Researcher: What is the target?

Modeller: An AlpA family phage regulatory protein from a Betaproteobacteria bacterium. The site combines helical surface with a loop.

Researcher: The target sequence is: MGHIGPAERRAQAANIAELERLATQIAELRDRAAEEQQRLLRLPEVLRIVGLSRSEWYRQISLGRAPRPVPLGEKVRAWVQSEIQVFIKARIAERDARPNQ

The starting binder, a 125-residue nanobody, is: DVQLVESGGGLVQPGGSLRLSCAASGRTFVNRIMGWFRQAPGKEREFVVAISLDGKTKDAVSLEGRFTISRDNAKNTVYLQINSLRPEDTAVYYCASSRRQFFLDELSESQFDYWGQGTLVTVSS

Co-folded model of the target and the binder:
């Protein structure tokens, strides 16, 4: 207050307001991303994402290497998107852990 | 060469809490369900709790939620938090690792192929 003039105070307030606006935008983007991670995906989309045939996808599930579907109550099955991402990361980790020998 | 190594066991009073750690390696930890079993004197080894690759957990119903498992993927470490300790919790606690990555149902001792040597927890009066 006593050390800075009115123009400098206005500039500081504008900078603070801009930072608050950006922080709000970042928070909104984070919220949308979290909601997308909870999205339920149907089989055609899952197969497109993981790059597997239907039979291979179900084989991975039977081996305990892929997530089980969430039943939707009408003999319709879906998968949680975040769990599909864990599956992908696990396959990448298997590649990266393999000895080249 | 690198196995599962439990630590944090010891003597505790009833009603107390204890946190066990299990140091694992990439081969015994990465993409694996991790679990804890225990064996009390004169009893068979029993399932305590397990955690899947995606962080879901399952515990033995008889333990009334007093046992909580967690994992730190960056450190290849699994933890067991034991609360409200009772004399019947006295046992050797074993860390174990399974080839299974997801779903925790129908887990049995035979599903785990890597085992630690155990750490003793004694709950004294």
């Amino acid at each position: 207050m006593g050390h800075i003039g009115p123009a400098e105070r206005r500039a500081q307030a504008a900078n603070i307001a801009e930072l608050e606006r950006l922080a709000t935008q970042i928070a909104e983007l984070r919220d949308r991303a979290a909601e997308e991670q909870q999205r339920l995906l149907r089989l055609p989309e899952v197969l497109r994402i993981v790059g597997l045939s239907r039979s291979e996808w179900y084989r991975q599930i039977s081996l305990g290497r892929a997530p089980r579907p969430v039943p939707l109550g009408e003999k319709v099955r879906a998968w949680v998107q975040s769990e599909i991402q864990v599956f992908i990361k696990a396959r990448i980790a298997e590649r990266d852990a393999r000895p080249n020998q | 060469d690198v196995q599962l190594v439990e630590s944090g066991g010891g003597l505790v009073q009833p009603g107390g809490s204890l946190r066990l750690s299990c140091a694992a390696s990439g081969r015994t930890f990465v993409n694996r369900i991790m679990g804890w079993f225990r064996q009390a004197p004169g009893k068979e080894r029993e399932f305590v709790v397990a955690i899947s690759l995606d962080g879901k957990t399952k515990d033995a119903v008889s333990l009334e939620g007093r046992f909580t498992i967690s994992r730190d993927n960056a450190k290849n470490t699994v933890y067991l938090q034991i609360n409200s300790l009772r004399p019947e919790d006295t046992a050797v606690y074993y860390c174990a690792s399974s080839r299974r990555q997801f779903f925790l149902d129908e887990l049995s001792e035979s599903q785990f192929d890597y085992w630690g040597q155990g750490t003793l927890v004694t709950v004294s009066s």

Where do they meet?

Modeller: Numbering sequentially along each chain, the binder's CDR3 lies against the target loop from Gly64 to Arg68, while CDR1 and CDR2 face the helix carrying Glu83, Val86 and Ala90. All structures and binding effects here are computed, and none has been tested experimentally.

Researcher: Does N31G retain, exceed or fall short of the starting design's binding?

Modeller: It is predicted to retain it. In CDR1, Asn31 rests on the target's Ala90 and hydrogen-bonds to its backbone. Glycine only grazes Glu94, but the binder's Val30 gains contact with Ala93 and Ala97, perhaps compensating. The starting design remains the parent sequence.

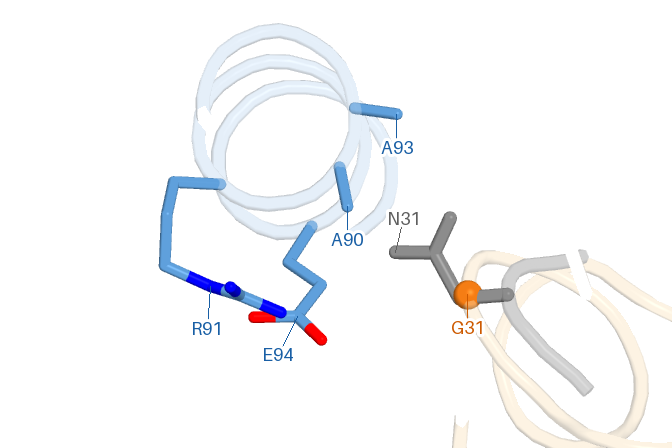
N31G near target Ala90, Ala93 and Glu94, with the old side chain gray, the new orange and target residues blue. Throughout, dashed lines are the polar contacts of just the one model drawn; the description keeps to bonds found in a majority of the models.

Researcher: Does F102P improve affinity?

Modeller: No, predicted affinity drops sharply. Phe102, in CDR3, nestles against the target's Arg65, Ala66, Pro67, Val86 and Phe87, and forms a backbone hydrogen bond with Gly64. The variant has no reliable placement. Proline lacks both the aromatic ring and the backbone NH, and either could matter.

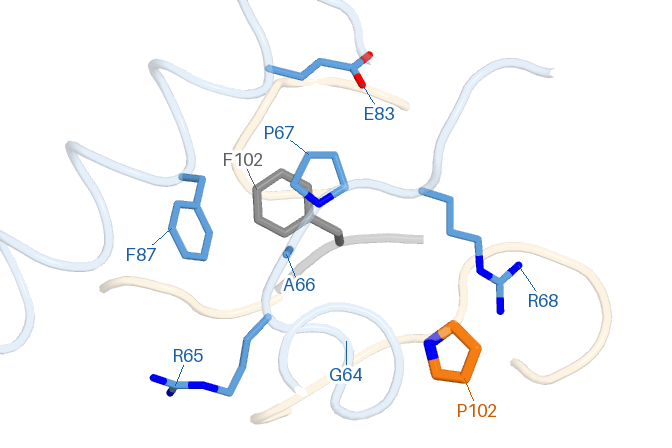
F102P overlaid on the parent pose, near target Gly64, Pro67 and Phe87.

Researcher: Does R100L+F103M make the binder less effective?

Modeller: No, more effective in the predictions, and this becomes the parent sequence. In CDR3, Arg100 leans on the target's Gly64, whereas leucine just brushes Leu63 and Gly64. Phe103 contacts Gly64 and Arg68, while methionine contacts Ser62 and Gly64. Shedding positive charge near an arginine-bearing loop may help, as may a flexible side chain, but their contributions can't be separated.

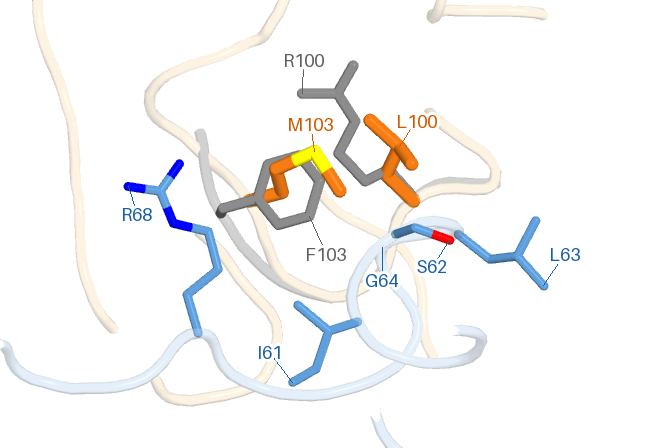
R100L+F103M beside target Ser62, Leu63, Gly64 and Arg68.

Researcher: Suppose someone swaps in L53I+L100N. Is that an upgrade?

Modeller: More of a wash, by prediction, so the parent stays. Isoleucine at CDR2 position 53 keeps leucine's hydrophobic contact with the target's Val86. Asn100 skims Leu63 and Gly64 as leucine does, suggesting that position needn't be hydrophobic.

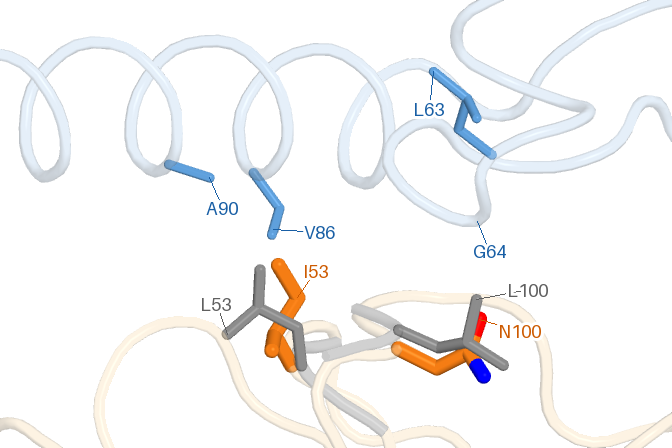
L53I+L100N with target Leu63, Gly64 and Val86.

Researcher: Does M103Q make it a weaker binder?

Modeller: Not weaker, just equivalent as modelled. Methionine lies against the target's Ser62 and Gly64. Glutamine contacts Gly64 and Arg68, hydrogen-bonding to Arg68 and the backbones of Ile61 and Ala66. Those bonds may only repay the cost of taking polar groups out of water. Met103 stays.

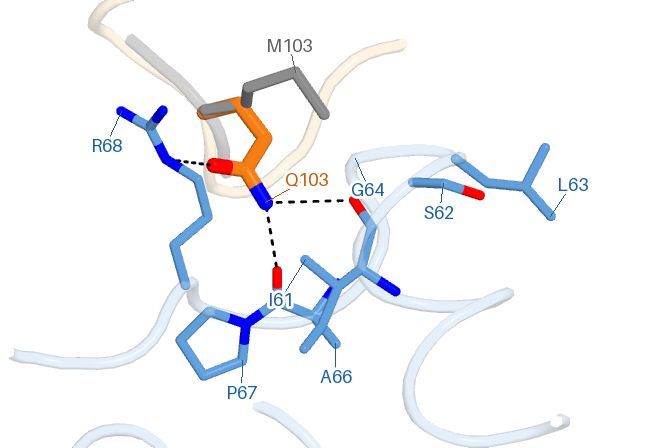
M103Q among target Ile61, Gly64, Ala66 and Arg68.

Researcher: How does F102M compare with the parent sequence?

Modeller: Its predicted binding falls far short. Phenylalanine sits between the target's loop and helix, while the methionine variant has no dependable pose. Methionine keeps the backbone NH, so this and the proline result both point to the missing ring.

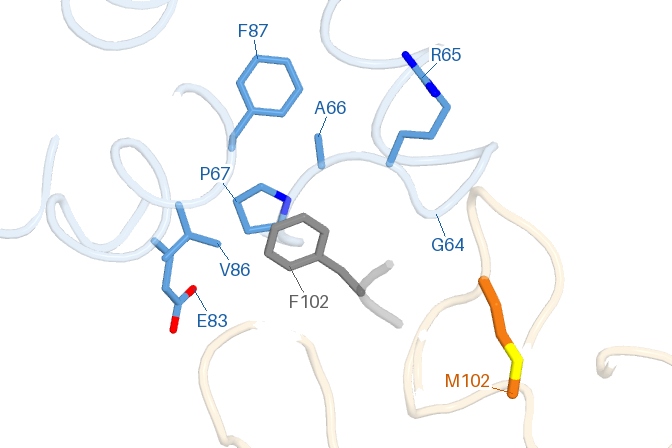
F102M overlaid on the parent pose, near target Pro67, Val86 and Phe87.

Researcher: Does Q101T+F102L raise affinity?

Modeller: No, computed affinity drops steeply. Gln101, in CDR3, lies along the target's Arg65, hydrogen-bonds to Arg91 and Glu94, and pairs backbone to backbone with Gly64. Threonine is shorter, and leucine lacks Phe102's flat ring. The variant can't be placed with confidence, and either mutation could be responsible.

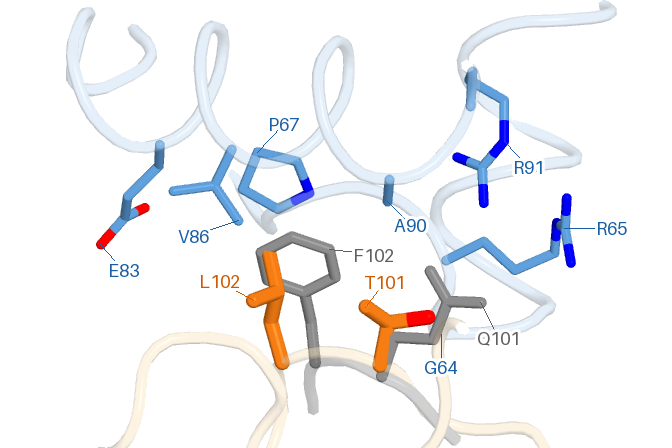
Q101T+F102L near target Gly64, Arg65, Val86 and Arg91.

Researcher: Does L53F+Q101K render the binder less effective?

Modeller: Yes, far less effective by prediction, with no trustworthy arrangement on the target. Phenylalanine adds bulk where Leu53 meets Val86, and lysine puts positive charge where Gln101 meets Arg65 and Arg91. Crowding and repulsion are both plausible.

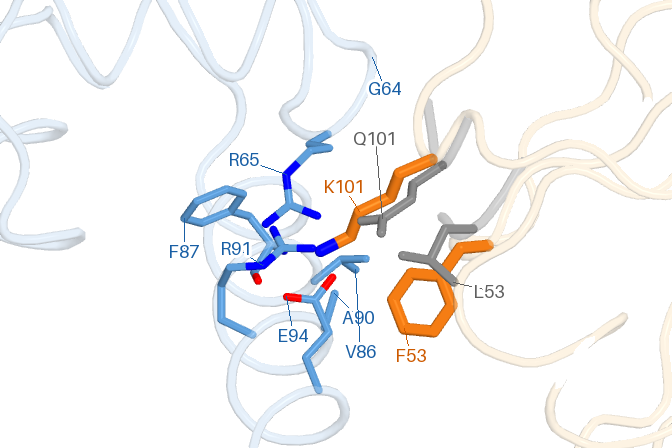
L53F+Q101K overlaid on the parent pose, near target Arg65, Val86 and Arg91.

Researcher: Would L100G+D105W be an upgrade?

Modeller: No, a predicted wash, and the parent stands. Glycine, like Leu100, hardly meets the target. In CDR3, Trp105 trades aspartate's salt bridge with Arg68 for packing against Ile61 and Arg68. The binder's Met103 and Leu104 gain contacts, but Leu53 leaves Val86, and Gln101 loses Arg65 and its bond to Glu94. The changes appear to cancel.

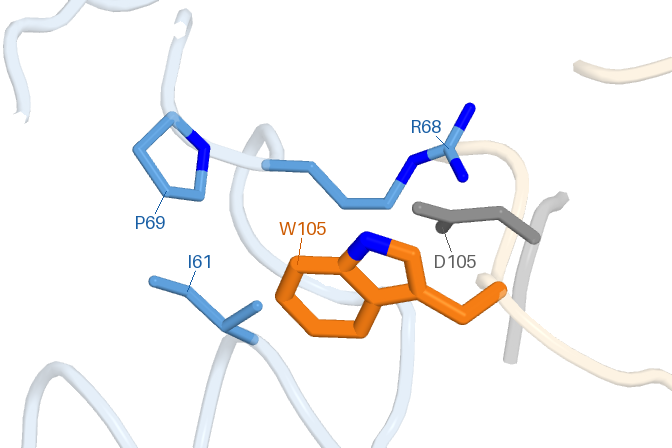
D105W near target Ile61 and Arg68, with the parent binder overlaid on the new pose.

Researcher: Is L53F+E106N a weaker binder?

Modeller: Yes, it is predicted to be weaker. Phe53 fails to keep leucine's contact with the target's Val86, and the binder's Met103 loses Gly64. Position 106, in CDR3, has no lasting contact with either side chain. That casts suspicion on the bulkier Phe53, though losing Glu106's charge could contribute.

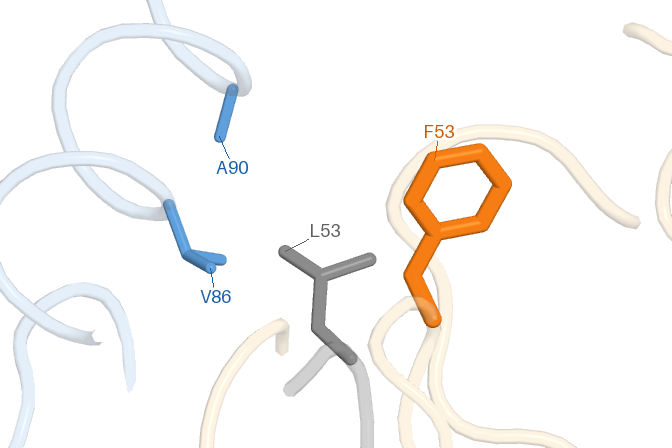
L53F beside target Val86 and Ala90.

Researcher: Does N31L+L104R retain, exceed or fall short of the parent's binding?

Modeller: It exceeds it in the predictions and becomes the parent sequence. Leu31 gives up asparagine's hydrogen bond but spreads over the target's Ala90, Ala93 and Glu94, a plausible fit since the alanines offer a nonpolar surface. In CDR3, Leu104 has no stable contact, whereas arginine hydrogen-bonds to the backbone of Ser62. The binder's Met103 loses Gly64, and Asp54 no longer sits close to the like-charged Glu83. Neither mutation can take sole credit.

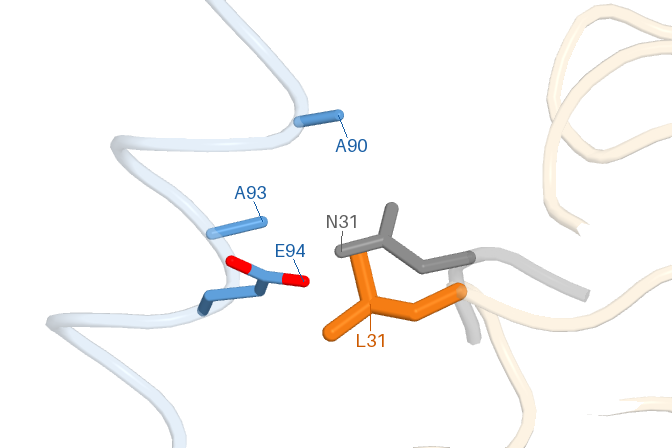
N31L against target Ala90, Ala93 and Glu94.

Researcher: Does L31W+Q101K improve affinity?

Modeller: No, predicted affinity falls heavily, and no credible pose emerges. Tryptophan may be too large for Leu31's place on the target helix, and lysine again replaces Gln101 near Arg65 and Arg91. Both Lys101 variants fare badly, but each carries another mutation.

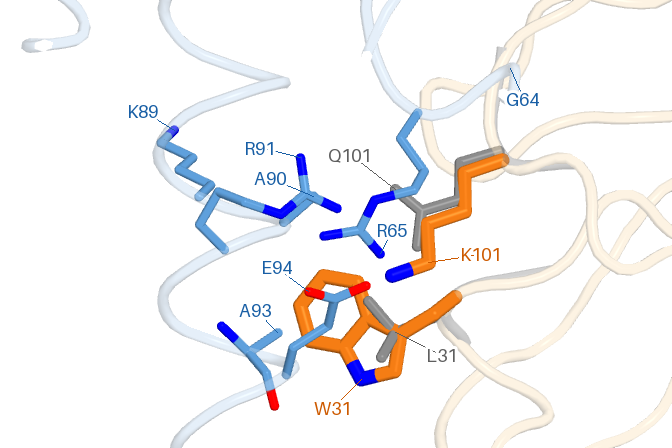
L31W+Q101K overlaid on the parent pose, near target Arg65, Ala90 and Arg91.

Researcher: Does D54E make the binder less effective?

Modeller: No, it models as equally effective. Both acids at this CDR2 position touch the target's Val86. The longer glutamate also comes near Glu83, a like charge, without evident cost. Asp54 stays.

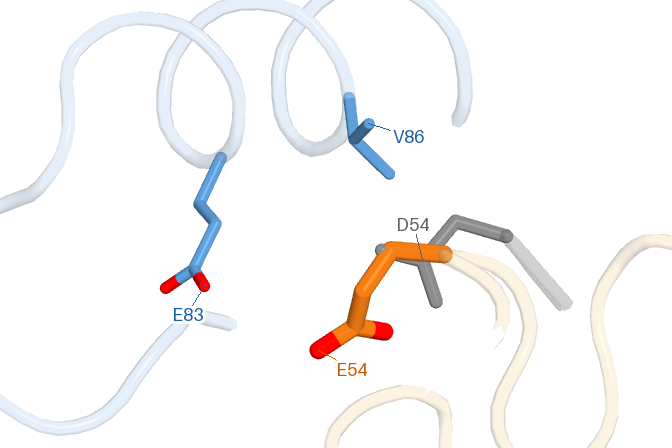
D54E beside target Glu83 and Val86.

Researcher: Suppose L53S+D105H goes in. Is that an upgrade?

Modeller: No, a large predicted downgrade, leaving the pose uncertain. Serine removes the hydrophobic bulk Leu53 sets against the target's Val86. Histidine removes a negative charge near Arg68, though Asp105 only grazes it in this parent. Losing leucine may matter more, but neither mutation is isolated.

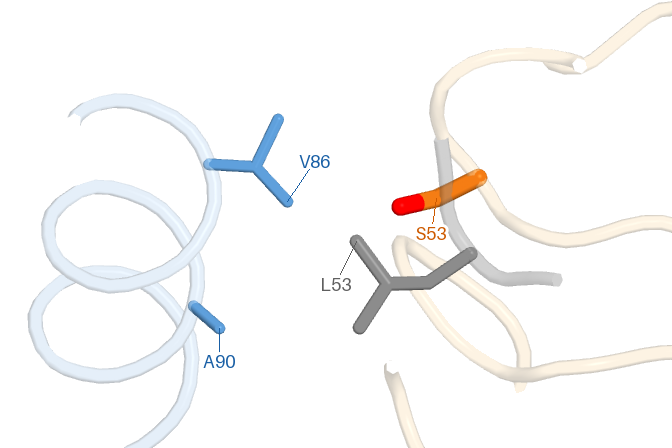
L53S near target Val86 and Ala90.

Researcher: Does L31A weaken binding?

Modeller: It is predicted to strengthen it, in fact, and becomes the parent sequence. Of leucine's contacts, alanine keeps only the target's Ala90, while the binder's Val30 now meets Ala93, Glu94 and Ala97. A small side chain may let CDR1 settle closer. Glycine also brings Val30 in, without a gain, so holding Ala90 may matter too.

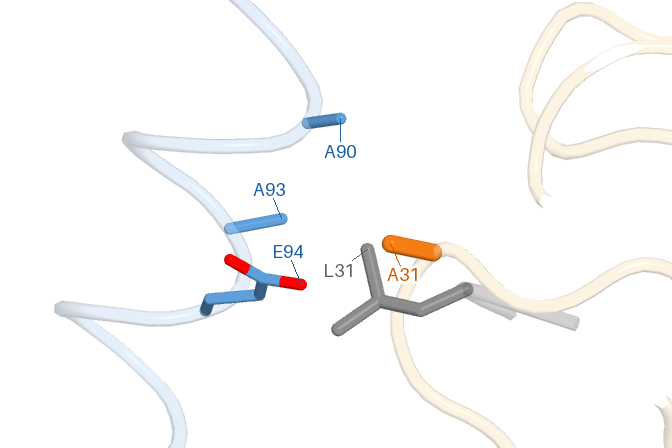
L31A against target Ala90, Ala93 and Glu94.

Researcher: How does A31P+F102D compare with the parent?

Modeller: It falls far short in predicted binding, with no convincing placement. Proline constrains the backbone where Ala31 meets the target's Ala90, and aspartate puts charge in Phe102's largely nonpolar niche. Given the single mutations at 102, losing the ring could suffice.

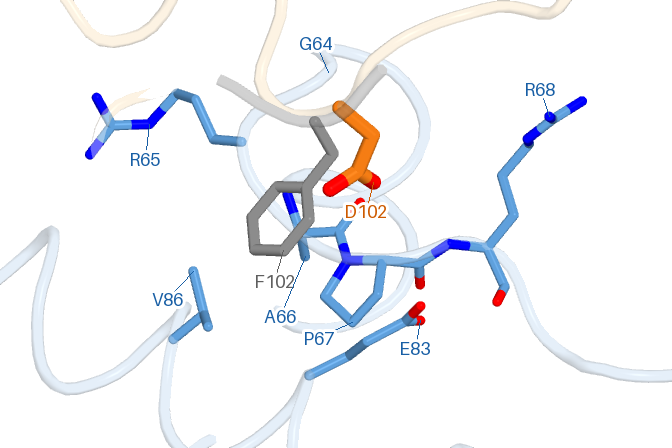
A31P+F102D overlaid on the parent pose, showing position 102 near target Ala66, Pro67 and Val86.

Researcher: Does V30S improve affinity?

Modeller: No, predicted affinity is steady, and Val30 stays. Serine keeps this CDR1 position's contact with the target's Ala93 but loses Glu94 and Ala97. Valine's extra contacts therefore seem an incomplete explanation for Ala31's benefit.

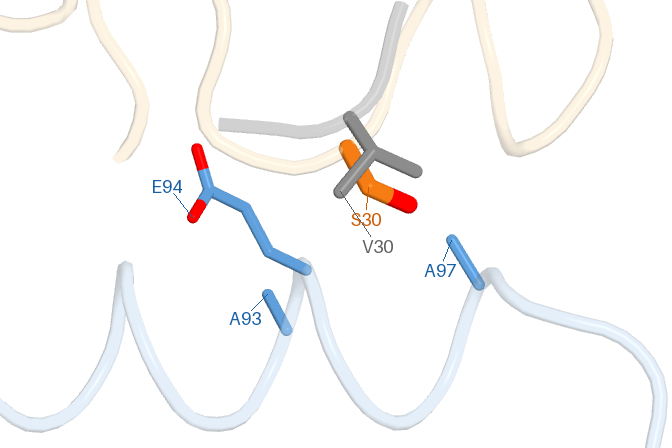
V30S beside target Ala93, Glu94 and Ala97.

Researcher: Does Q101W render the binder less effective?

Modeller: No, it is predicted to be equally effective. Tryptophan keeps the backbone bond with the target's Gly64 and the contact with Arg65. Broad packing against Ala90, Arg91 and Glu94 apparently makes up for glutamine's lost hydrogen bonds. Gln101 stays.

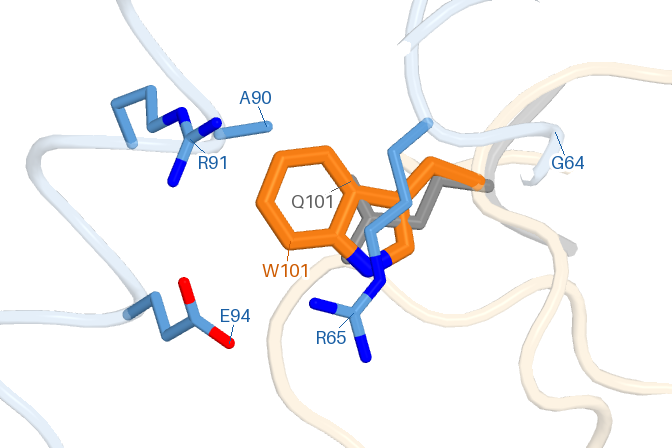
Q101W among target Gly64, Arg65, Ala90, Arg91 and Glu94.

Researcher: Would F102S+D105K be an upgrade?

Modeller: No, a severe downgrade by prediction, without a reliable pose. Serine removes Phe102's ring, and lysine replaces Asp105's salt bridge to the target's Arg68 with possible repulsion. Their shares of the loss are unknown.

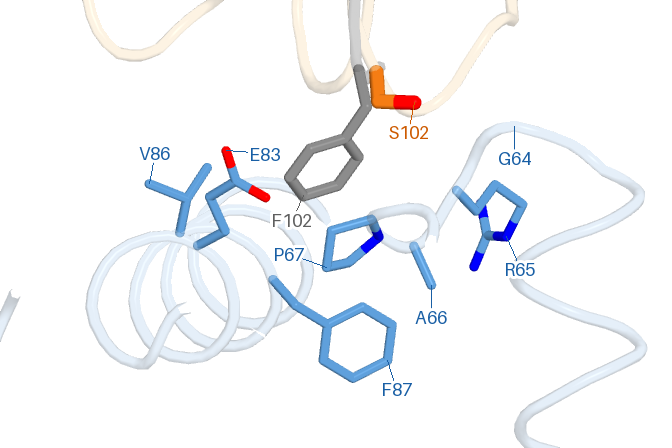
F102S+D105K overlaid on the parent pose, showing position 102 near target Pro67, Val86 and Phe87.

Researcher: Which design is best overall?

Modeller: The one carrying N31A+R100L+F103M+L104R. Its predicted binding is far better than the starting design's, with moderate confidence in the interface. Its sequence is: DVQLVESGGGLVQPGGSLRLSCAASGRTFVARIMGWFRQAPGKEREFVVAISLDGKTKDAVSLEGRFTISRDNAKNTVYLQINSLRPEDTAVYYCASSRLQFMRDELSESQFDYWGQGTLVTVSS

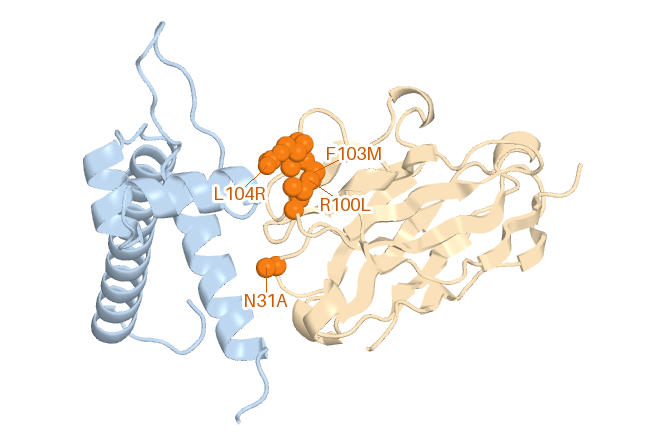
The final complex, with the target pale blue, the binder pale orange and side chains that differ from the start as orange spheres.

Researcher: What does this target want from a binder?

Modeller: Above all, the predictions favor the binder's Phe102 between the target's loop and helix, with its backbone bonded to Gly64. Beside it, position 101 accepts glutamine for hydrogen bonding or tryptophan for packing. They favor small, nonpolar alanine at 31 against the target's Ala90, and leucine or isoleucine at 53, where leucine ends up against Lys89 and Ala90.

The binder's Lys56 and Asp105 form salt bridges with the target's Glu83 and Arg68, though Lys56 is never varied and the Asp105 bridge appears replaceable. Positions 30, 54, 100 and 103 tolerate the alternatives tried on their parents. Arg104 arrives in a favorable pair but ends up against the like-charged Arg68, so its own value is uncertain.

The predictions argue most clearly against replacing Phe102. On evidence from paired mutations only, they also disfavor lysine at 101 or 105, phenylalanine or serine at 53, and tryptophan or proline at 31.